User: The target is gluconokinase from Pseudooctadecabacter, and the binder is a nanobody.

Target sequence: MKIVVMGVAGCGKTTLGVAAAQELEAVFIDADDLHPQDNIDHMSAGKPLTDEMRWPWLDACGEALRSHDRIVLGCSALRRSYRDHLRNYVPDFRLVYPRVTEETIRDRFKRRTGHFMPERLISSQFRTLEPPTIDENPILMPASLPVQRAARLVASIVLAK

Starting design: QVQLVESGGGLVQAGGSLRLSCAASGSRFVILLMGWYRQAPGKQRDFLAVIVFDGETDYADSVKGRFTISRDNAKNTAYLQMNSLKVEDTAVYYCAALRSFDSDLIYWGQGTQVTVSS

Predicted complex (target, then binder):
Amino acid sequence: MKIVVMGVAGCGKTTLGVAAAQELEAVFIDADDLHPQDNIDHMSAGKPLTDEMRWPWLDACGEALRSHDRIVLGCSALRRSYRDHLRNYVPDFRLVYPRVTEETIRDRFKRRTGHFMPERLISSQFRTLEPPTIDENPILMPASLPVQRAARLVASIVLAK
Amino acid sequence: QVQLVESGGGLVQAGGSLRLSCAASGSRFVILLMGWYRQAPGKQRDFLAVIVFDGETDYADSVKGRFTISRDNAKNTAYLQMNSLKVEDTAVYYCAALRSFDSDLIYWGQGTQVTVSS
Repeated sequence: MKIVVMGVAGCGKTTLGVAAAQELEAVFIDADDLHPQDNIDHMSAGKPLTDEMRWPWLDACGEALRSHDRIVLGCSALRRSYRDHLRNYVPDFRLVYPRVTEETIRDRFKRRTGHFMPERLISSQFRTLEPPTIDENPILMPASLPVQRAARLVASIVLAK
Repeated sequence: QVQLVESGGGLVQAGGSLRLSCAASGSRFVILLMGWYRQAPGKQRDFLAVIVFDGETDYADSVKGRFTISRDNAKNTAYLQMNSLKVEDTAVYYCAALRSFDSDLIYWGQGTQVTVSS
């Protein structure tokens, strides 16, 4: 049982991922915990990661998916090529996509925290985002579902196999 | 699991200065966003400033020119330099953090009291 919860910052992927892992008695892994030391050092110097630096990180994510029988991975995975890279490790993982609009994300950060998330970072993520296509067989989660209902729905869909 | 600890609060005279610190622990990865908020009694928690790991900053209009946010990425620590303090700046000051783009949890410190006397 292998699940990836994708999406932009603020979409609810961590809270949904933790709740779904609890419903499924799976381990939850945050992809942030899987960065190699070179990536940590680079970002500590104030430099954003390049795509070349993402591939070793996605290898670590893919290995985590492969090496655990029951896992939910929280990973932004915004581009199709990143998701395809994970599929090299686990071809049949279930992709969960909490679908939210850019306007909804702006409103969430504004209401909860004011201007904490800079506008350019929100825009940049949506510019990068390649929503899952039908051939990826994604589980689309409406923004309106409470997290516990969404988690039970994910568990229900995954266990019906 | 990120934990945030604020320090540097206290009593200061109007027109004075204070420097707050927020140390983050529990993350190998550099914290993407660190910021400061404040809450006066009976009021909502107000945004003050944020700093991105690359050094970009943003400020609430009410504190522009008086407050400066900075960070030390090696220590995962953010600072708020507060100058020209006014009695209206009296509040509990909270640190907030967003760990990364892959996390959507915002972590909060327990707060530090700042009291500005006339």

How does the design sit?

Reply: Numbering each chain sequentially, the binder's CDR3 reaches the target's Gly10–Thr14 stretch and its Asp32 and Asp33. CDR1 and CDR2 meet the target's Ile40–Pro48 region, while hydrophobic loop and framework residues surround target Phe116. All structures and outcomes here are computed rather than measured.

User: Binder Leu33 touches target Phe116, Met117 and Pro118; binder Ile106 touches Phe109, Thr113 and Phe116. Is the design improved by Leu33Met/Ile106Val?

Reply: It appears not; predicted binding worsens sharply. Met33 keeps only target Met117, and the shorter Val106 has no steady contact. Both leave Phe116, probably loosening that hydrophobic cluster.

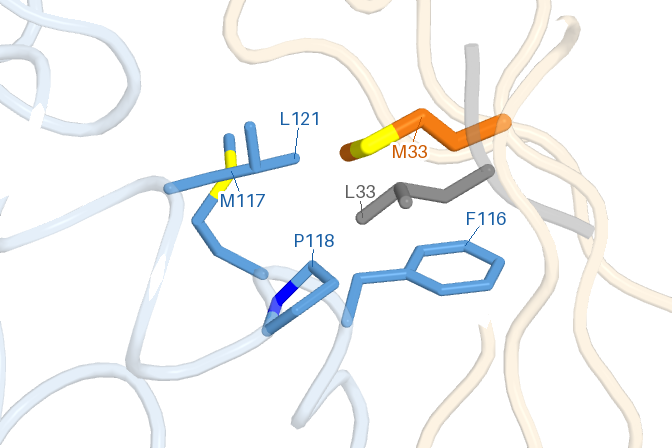
Leu33Met near target Phe116, Met117 and Pro118, with the old side chain gray, the new orange and target residues blue. Each close-up shows one of several predicted models, with close polar atoms joined by dashes; some don't hold up in repeat predictions, and the text doesn't count them.

User: Binder Phe29 touches target His35, Asn39, Ile40 and Met43; binder Phe53 covers Met43 and Gly46–Pro48, and Ala96 meets Phe116. What does Phe29Tyr/Phe53Val/Ala96Thr do?

Reply: Predicted binding becomes weaker. Tyr29 hydrogen-bonds to target Asp32 and Thr96 still meets Phe116, but Val53 only grazes the surface. Losing its broad ring may be the cost.

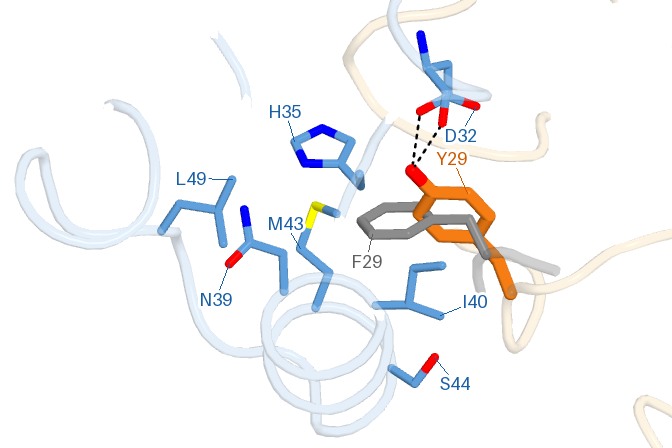
Phe29Tyr near target Asp32, His35, Ile40 and Met43.

User: Binder Arg28 contacts target Ile40 and the backbone of Asp33 and His35; binder Phe101 contacts Lys13, Leu121 and Gln125. Does Arg28Lys/Phe101Tyr bind less or more avidly than the best design so far?

Reply: About equally, by prediction, so it is not kept. Tyr101 preserves the old contacts. Lys28 loses its hydrogen bonds, suggesting they are dispensable here.

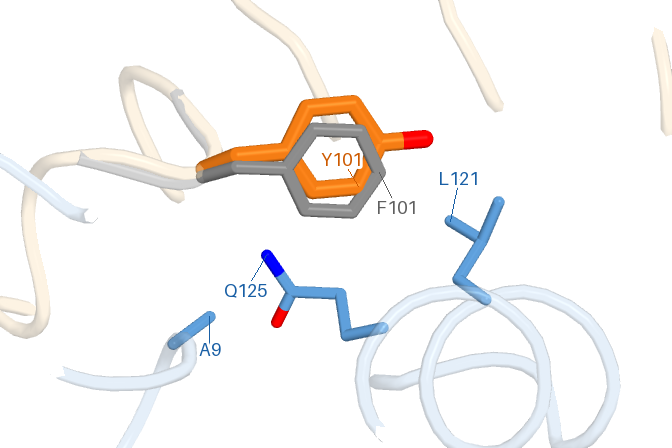
Phe101Tyr near target Ala9, Leu121 and Gln125.

User: Binder Asp104 hydrogen-bonds to the target's Gly12–Thr14 backbone, while Phe29 and Leu33 pack as before. Phe29Gln/Leu33Asp/Asp104Val: good idea or bad?

Reply: Bad; predicted binding plummets. No reliable pose emerges, so contacts cannot explain it. Plausibly, valine cannot replace a carboxylate accepting backbone hydrogen bonds, and the other swaps put polar groups against hydrophobic surfaces.

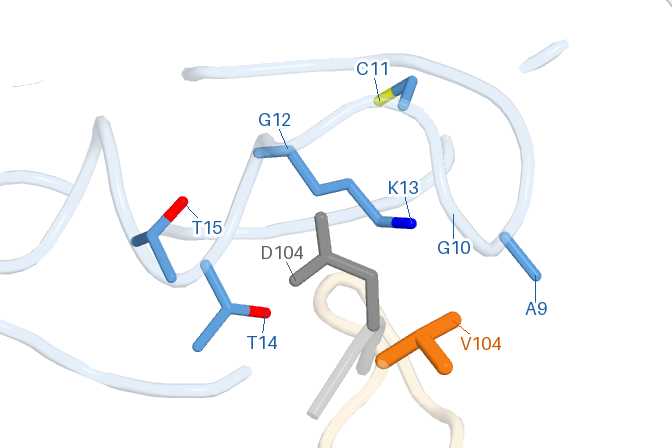
Asp104Val, laid onto the earlier pose, beside target Ala9–Thr15.

User: Binder Asp102 contacts target Trp57 and Ser76, close to the like-charged Asp32, and Phe29 lies against the His35–Met43 patch. Does Phe29Leu/Asp102Thr help?

Reply: It appears so; predicted binding improves, making this the best design so far. Leu29 packs against target Asp32 and His35. Thr102 hydrogen-bonds to Asp32, Lys13 and Thr14, and binder Arg99 gains a salt bridge to target Asp30. Relieved repulsion is a likely contributor.

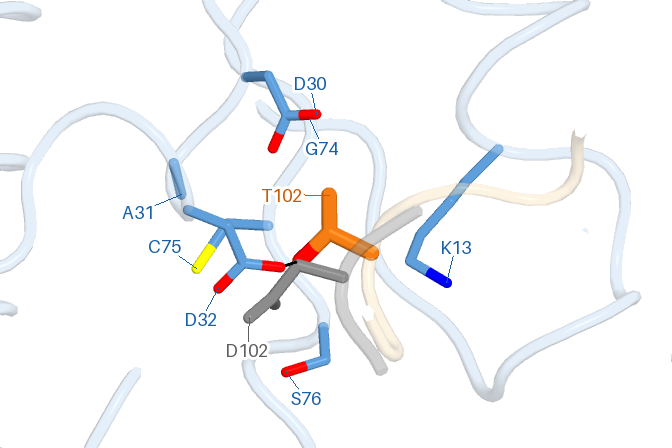
Asp102Thr near target Lys13, Asp30, Asp32 and Ser76.

User: Binder Val52 touches target Leu121, binder Leu98 touches Phe116, and Phe101 lies against Leu121 and Gln125. What follows from Val52Glu/Leu98Asp/Phe101Ile?

Reply: Predicted binding becomes much weaker. There is no trustworthy pose to inspect, but burying two carboxylates against hydrophobic residues is probably costly.

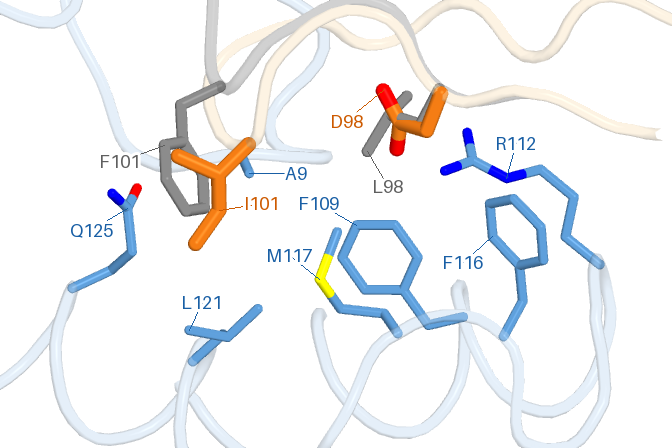
Phe101Ile and Leu98Asp near target Phe109, Phe116, Met117 and Leu121.

User: Binder Leu98 rests on target Phe116, and binder Arg99 pairs with Asp30 and Asp33. Would Leu98Met/Arg99Lys bind less or more avidly?

Reply: More avidly, by prediction, so both swaps carry forward. Met98 reaches target Phe109 and Met117, and Lys99 keeps both salt bridges. Flexible methionine may fit this hydrophobic patch better.

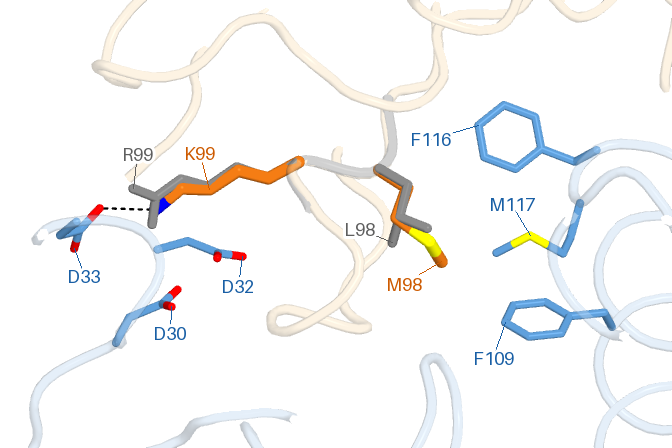
Arg99Lys and Leu98Met near target Asp30, Asp33, Phe109 and Met117.

User: Binder Val52 meets target Leu121, binder Asp58 grazes His115, and Lys99 holds those two salt bridges. Val52Leu/Asp58Asn/Lys99Arg: good or bad?

Reply: Bad; expected affinity drops. Leu52 shifts to target Pro118, Asn58 stays marginal, and Arg99 loses the bridge to Asp30. Binder Leu29 also loses packing, so the cause is unclear.

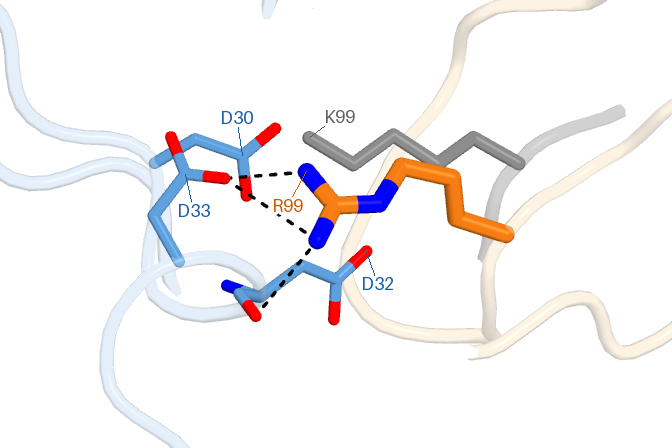
Lys99Arg near target Asp30, Asp32 and Asp33.

User: Binder Ile31 has no steady contact, binder Glu56 pairs with target Arg120, and Lys99 with Asp30 and Asp33. Is Ile31Met/Glu56Asp/Lys99Arg an improvement?

Reply: It appears so; predicted binding strengthens, and all three swaps stay. Met31 has no steady contact either, and Asp56 keeps its salt bridge. Arg99 now spans target Asp30, Asp32 and Asp33, which may help, although the same swap reached only Asp33 with a salt bridge in the previous candidate.

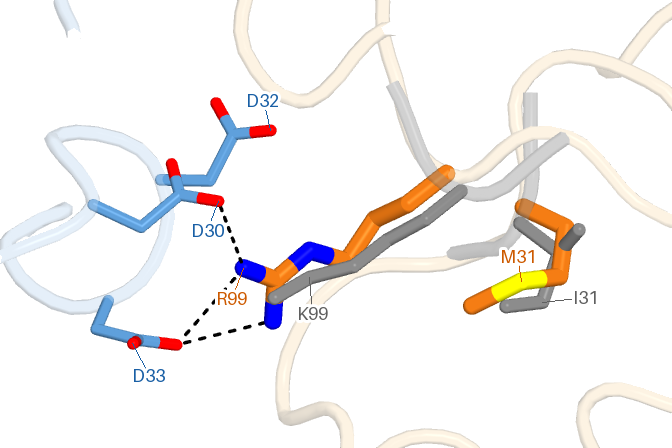
Lys99Arg and Ile31Met with target Asp30, Asp32 and Asp33.

User: Binder Arg28 contacts target His35 and Ile40, binder Val50 touches Phe116, and Asp58 skims His115. What effect has Arg28Leu/Val50Leu/Asp58Gln?

Reply: Modelled binding becomes weaker. Leu28 keeps only target Ile40, while Leu50 and Gln58 reach Pro118. Binder Phe47 and Ile106 both lose target Phe116, so the added bulk may displace useful neighbours.

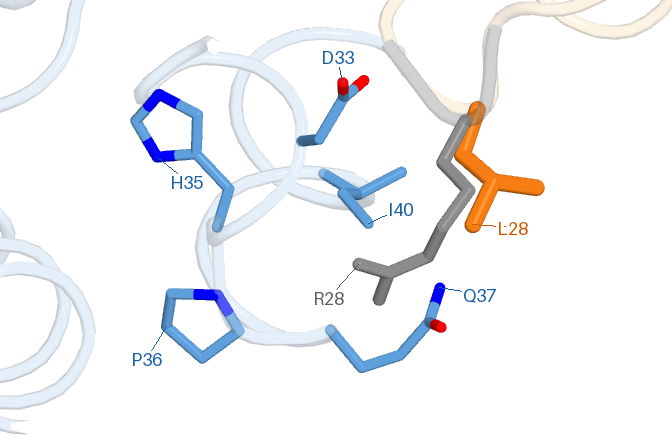
Arg28Leu near target His35, Gln37 and Ile40.

User: Binder Phe53 covers target Met43 and Gly46–Pro48, binder Asp58 skims His115, and Leu105 touches Thr14. Does Phe53Gly/Asp58Asn/Leu105Arg bind less or more avidly?

Reply: Less avidly, by prediction. Gly53 only brushes target Gly46, Asn58 remains marginal, and Arg105 has no steady contact. Two packing sites are vacated, which probably accounts for the decline.

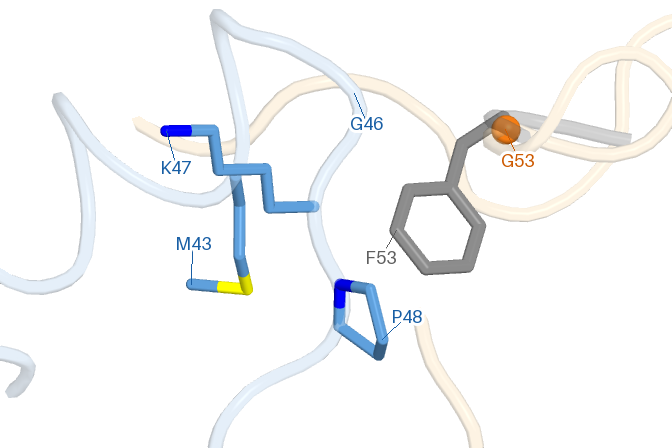
Phe53Gly near target Met43, Gly46, Lys47 and Pro48.

User: Binder Val52 now only skims target Pro118, Arg120 and Leu121, as Asp58 does His115. Val52Leu/Asp58Asn: good idea or bad?

Reply: Bad; predicted binding drops. Leu52 packs against target Leu121 and Asn58 changes little, but binder Ile106 loses target Phe116. The local contacts don't explain the decline well.

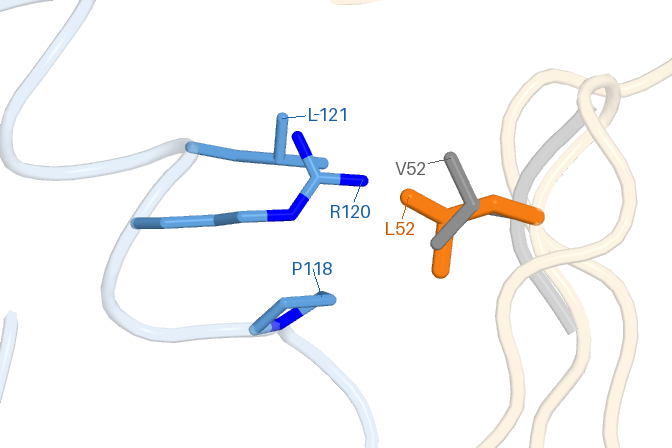
Val52Leu near target Pro118, Arg120 and Leu121.

User: Binder Val30 touches target Met43 and Ser44, and binder Ser103 hydrogen-bonds to Thr14 and Asp30. Does Val30Thr/Ser103Gly improve things?

Reply: It appears not; predicted binding worsens greatly. Thr30 keeps its contacts, but Gly103 loses both hydrogen bonds, and binder Met31 takes over packing from Leu29. Glycine may loosen CDR3 enough to shift the pose.

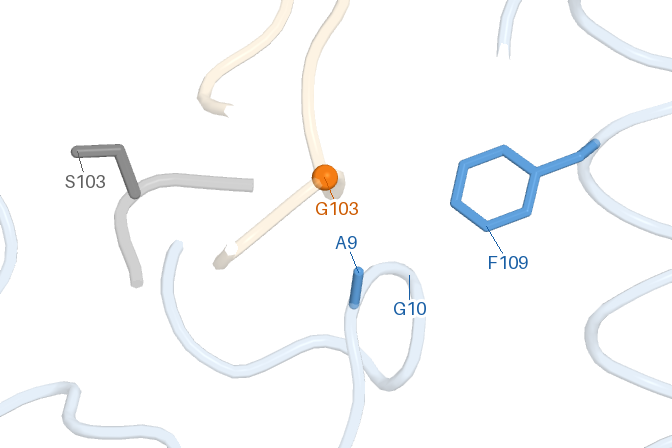
Ser103Gly, with the old binder laid onto the new pose, near target Ala9, Gly10 and Phe109.

User: Binder Arg28 still contacts target His35 and Ile40, and Ser103 bonds to Thr14 and Asp30. What does Arg28Tyr/Ser103Thr do?

Reply: Computed binding becomes weaker. Both new residues lose their hydrogen bonds and only graze the target. Since Lys28 was tolerated without such bonds, the likelier cause is threonine's extra methyl fitting poorly.

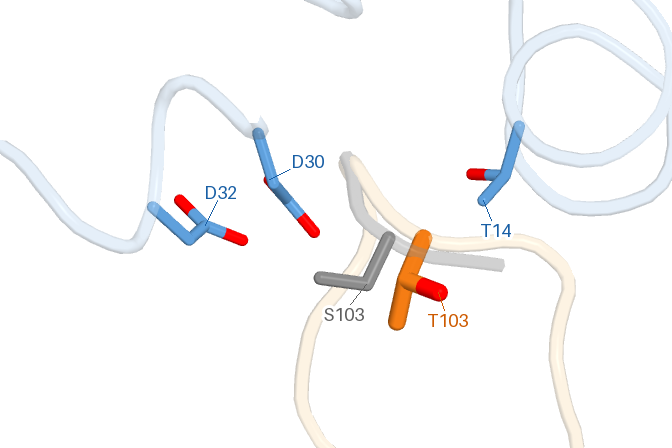
Ser103Thr near target Thr14, Asp30 and Asp32.

User: Binder Leu32 has no steady contact, binder Asp58 skims target His115, and Phe101 contacts Ala9, Lys13, Leu121 and Gln125. Does Leu32Gly/Asp58Asn/Phe101Thr bind less or more avidly?

Reply: More avidly, by prediction, so all three are kept. Gly32 and Asn58 add no firm contacts. Thr101 retains target Leu121 and makes a backbone hydrogen bond to Gln125, while binder Met98 gains target Phe116. A smaller side chain may let CDR3 settle, though no swap is isolated.

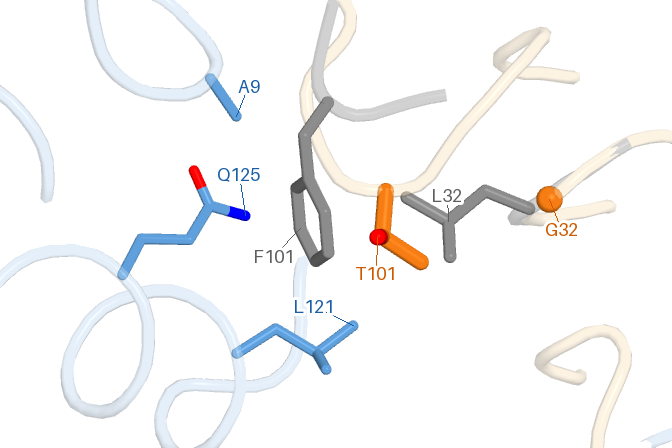
Phe101Thr and Leu32Gly with target Ala9, Leu121 and Gln125.

User: Which design is best overall?

Reply: That last candidate, predicted to bind far better than the start, with a confidently modelled interface. It carries Phe29Leu/Ile31Met/Leu32Gly/Glu56Asp/Asp58Asn/Leu98Met/Phe101Thr/Asp102Thr.

Final design: QVQLVESGGGLVQAGGSLRLSCAASGSRLVMGLMGWYRQAPGKQRDFLAVIVFDGDTNYADSVKGRFTISRDNAKNTAYLQMNSLKVEDTAVYYCAAMRSTTSDLIYWGQGTQVTVSS

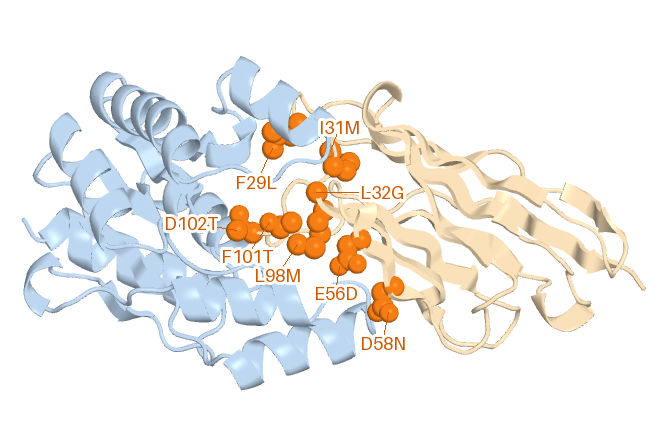
The final complex, target pale blue and binder pale orange, with side chains that differ from the start as orange spheres.

User: What does this target want from a binder?

Reply: The predictions favor hydrophobic packing around target Phe116, supplied by binder Leu33, Tyr37, Phe47, Val50 and Met98, with Ile106 alongside. They also favor a broad ring at binder position 53, over target Met43 and Gly46–Pro48.

In CDR3, they favor Asp104 against the target's Gly10–Thr14 backbone, a small serine at 103, neutral threonines at 101 and 102, and a positive residue at 99 facing target Asp30 and Asp33. Acidic binder residues at 54 and 56 complement target Arg120.

They disfavor charges at binder positions 33, 52 and 98, an acid at 102, smaller residues at 53 and 106, and extra bulk at 50, 52 or 103. Because every candidate combines swaps, these preferences remain inferences.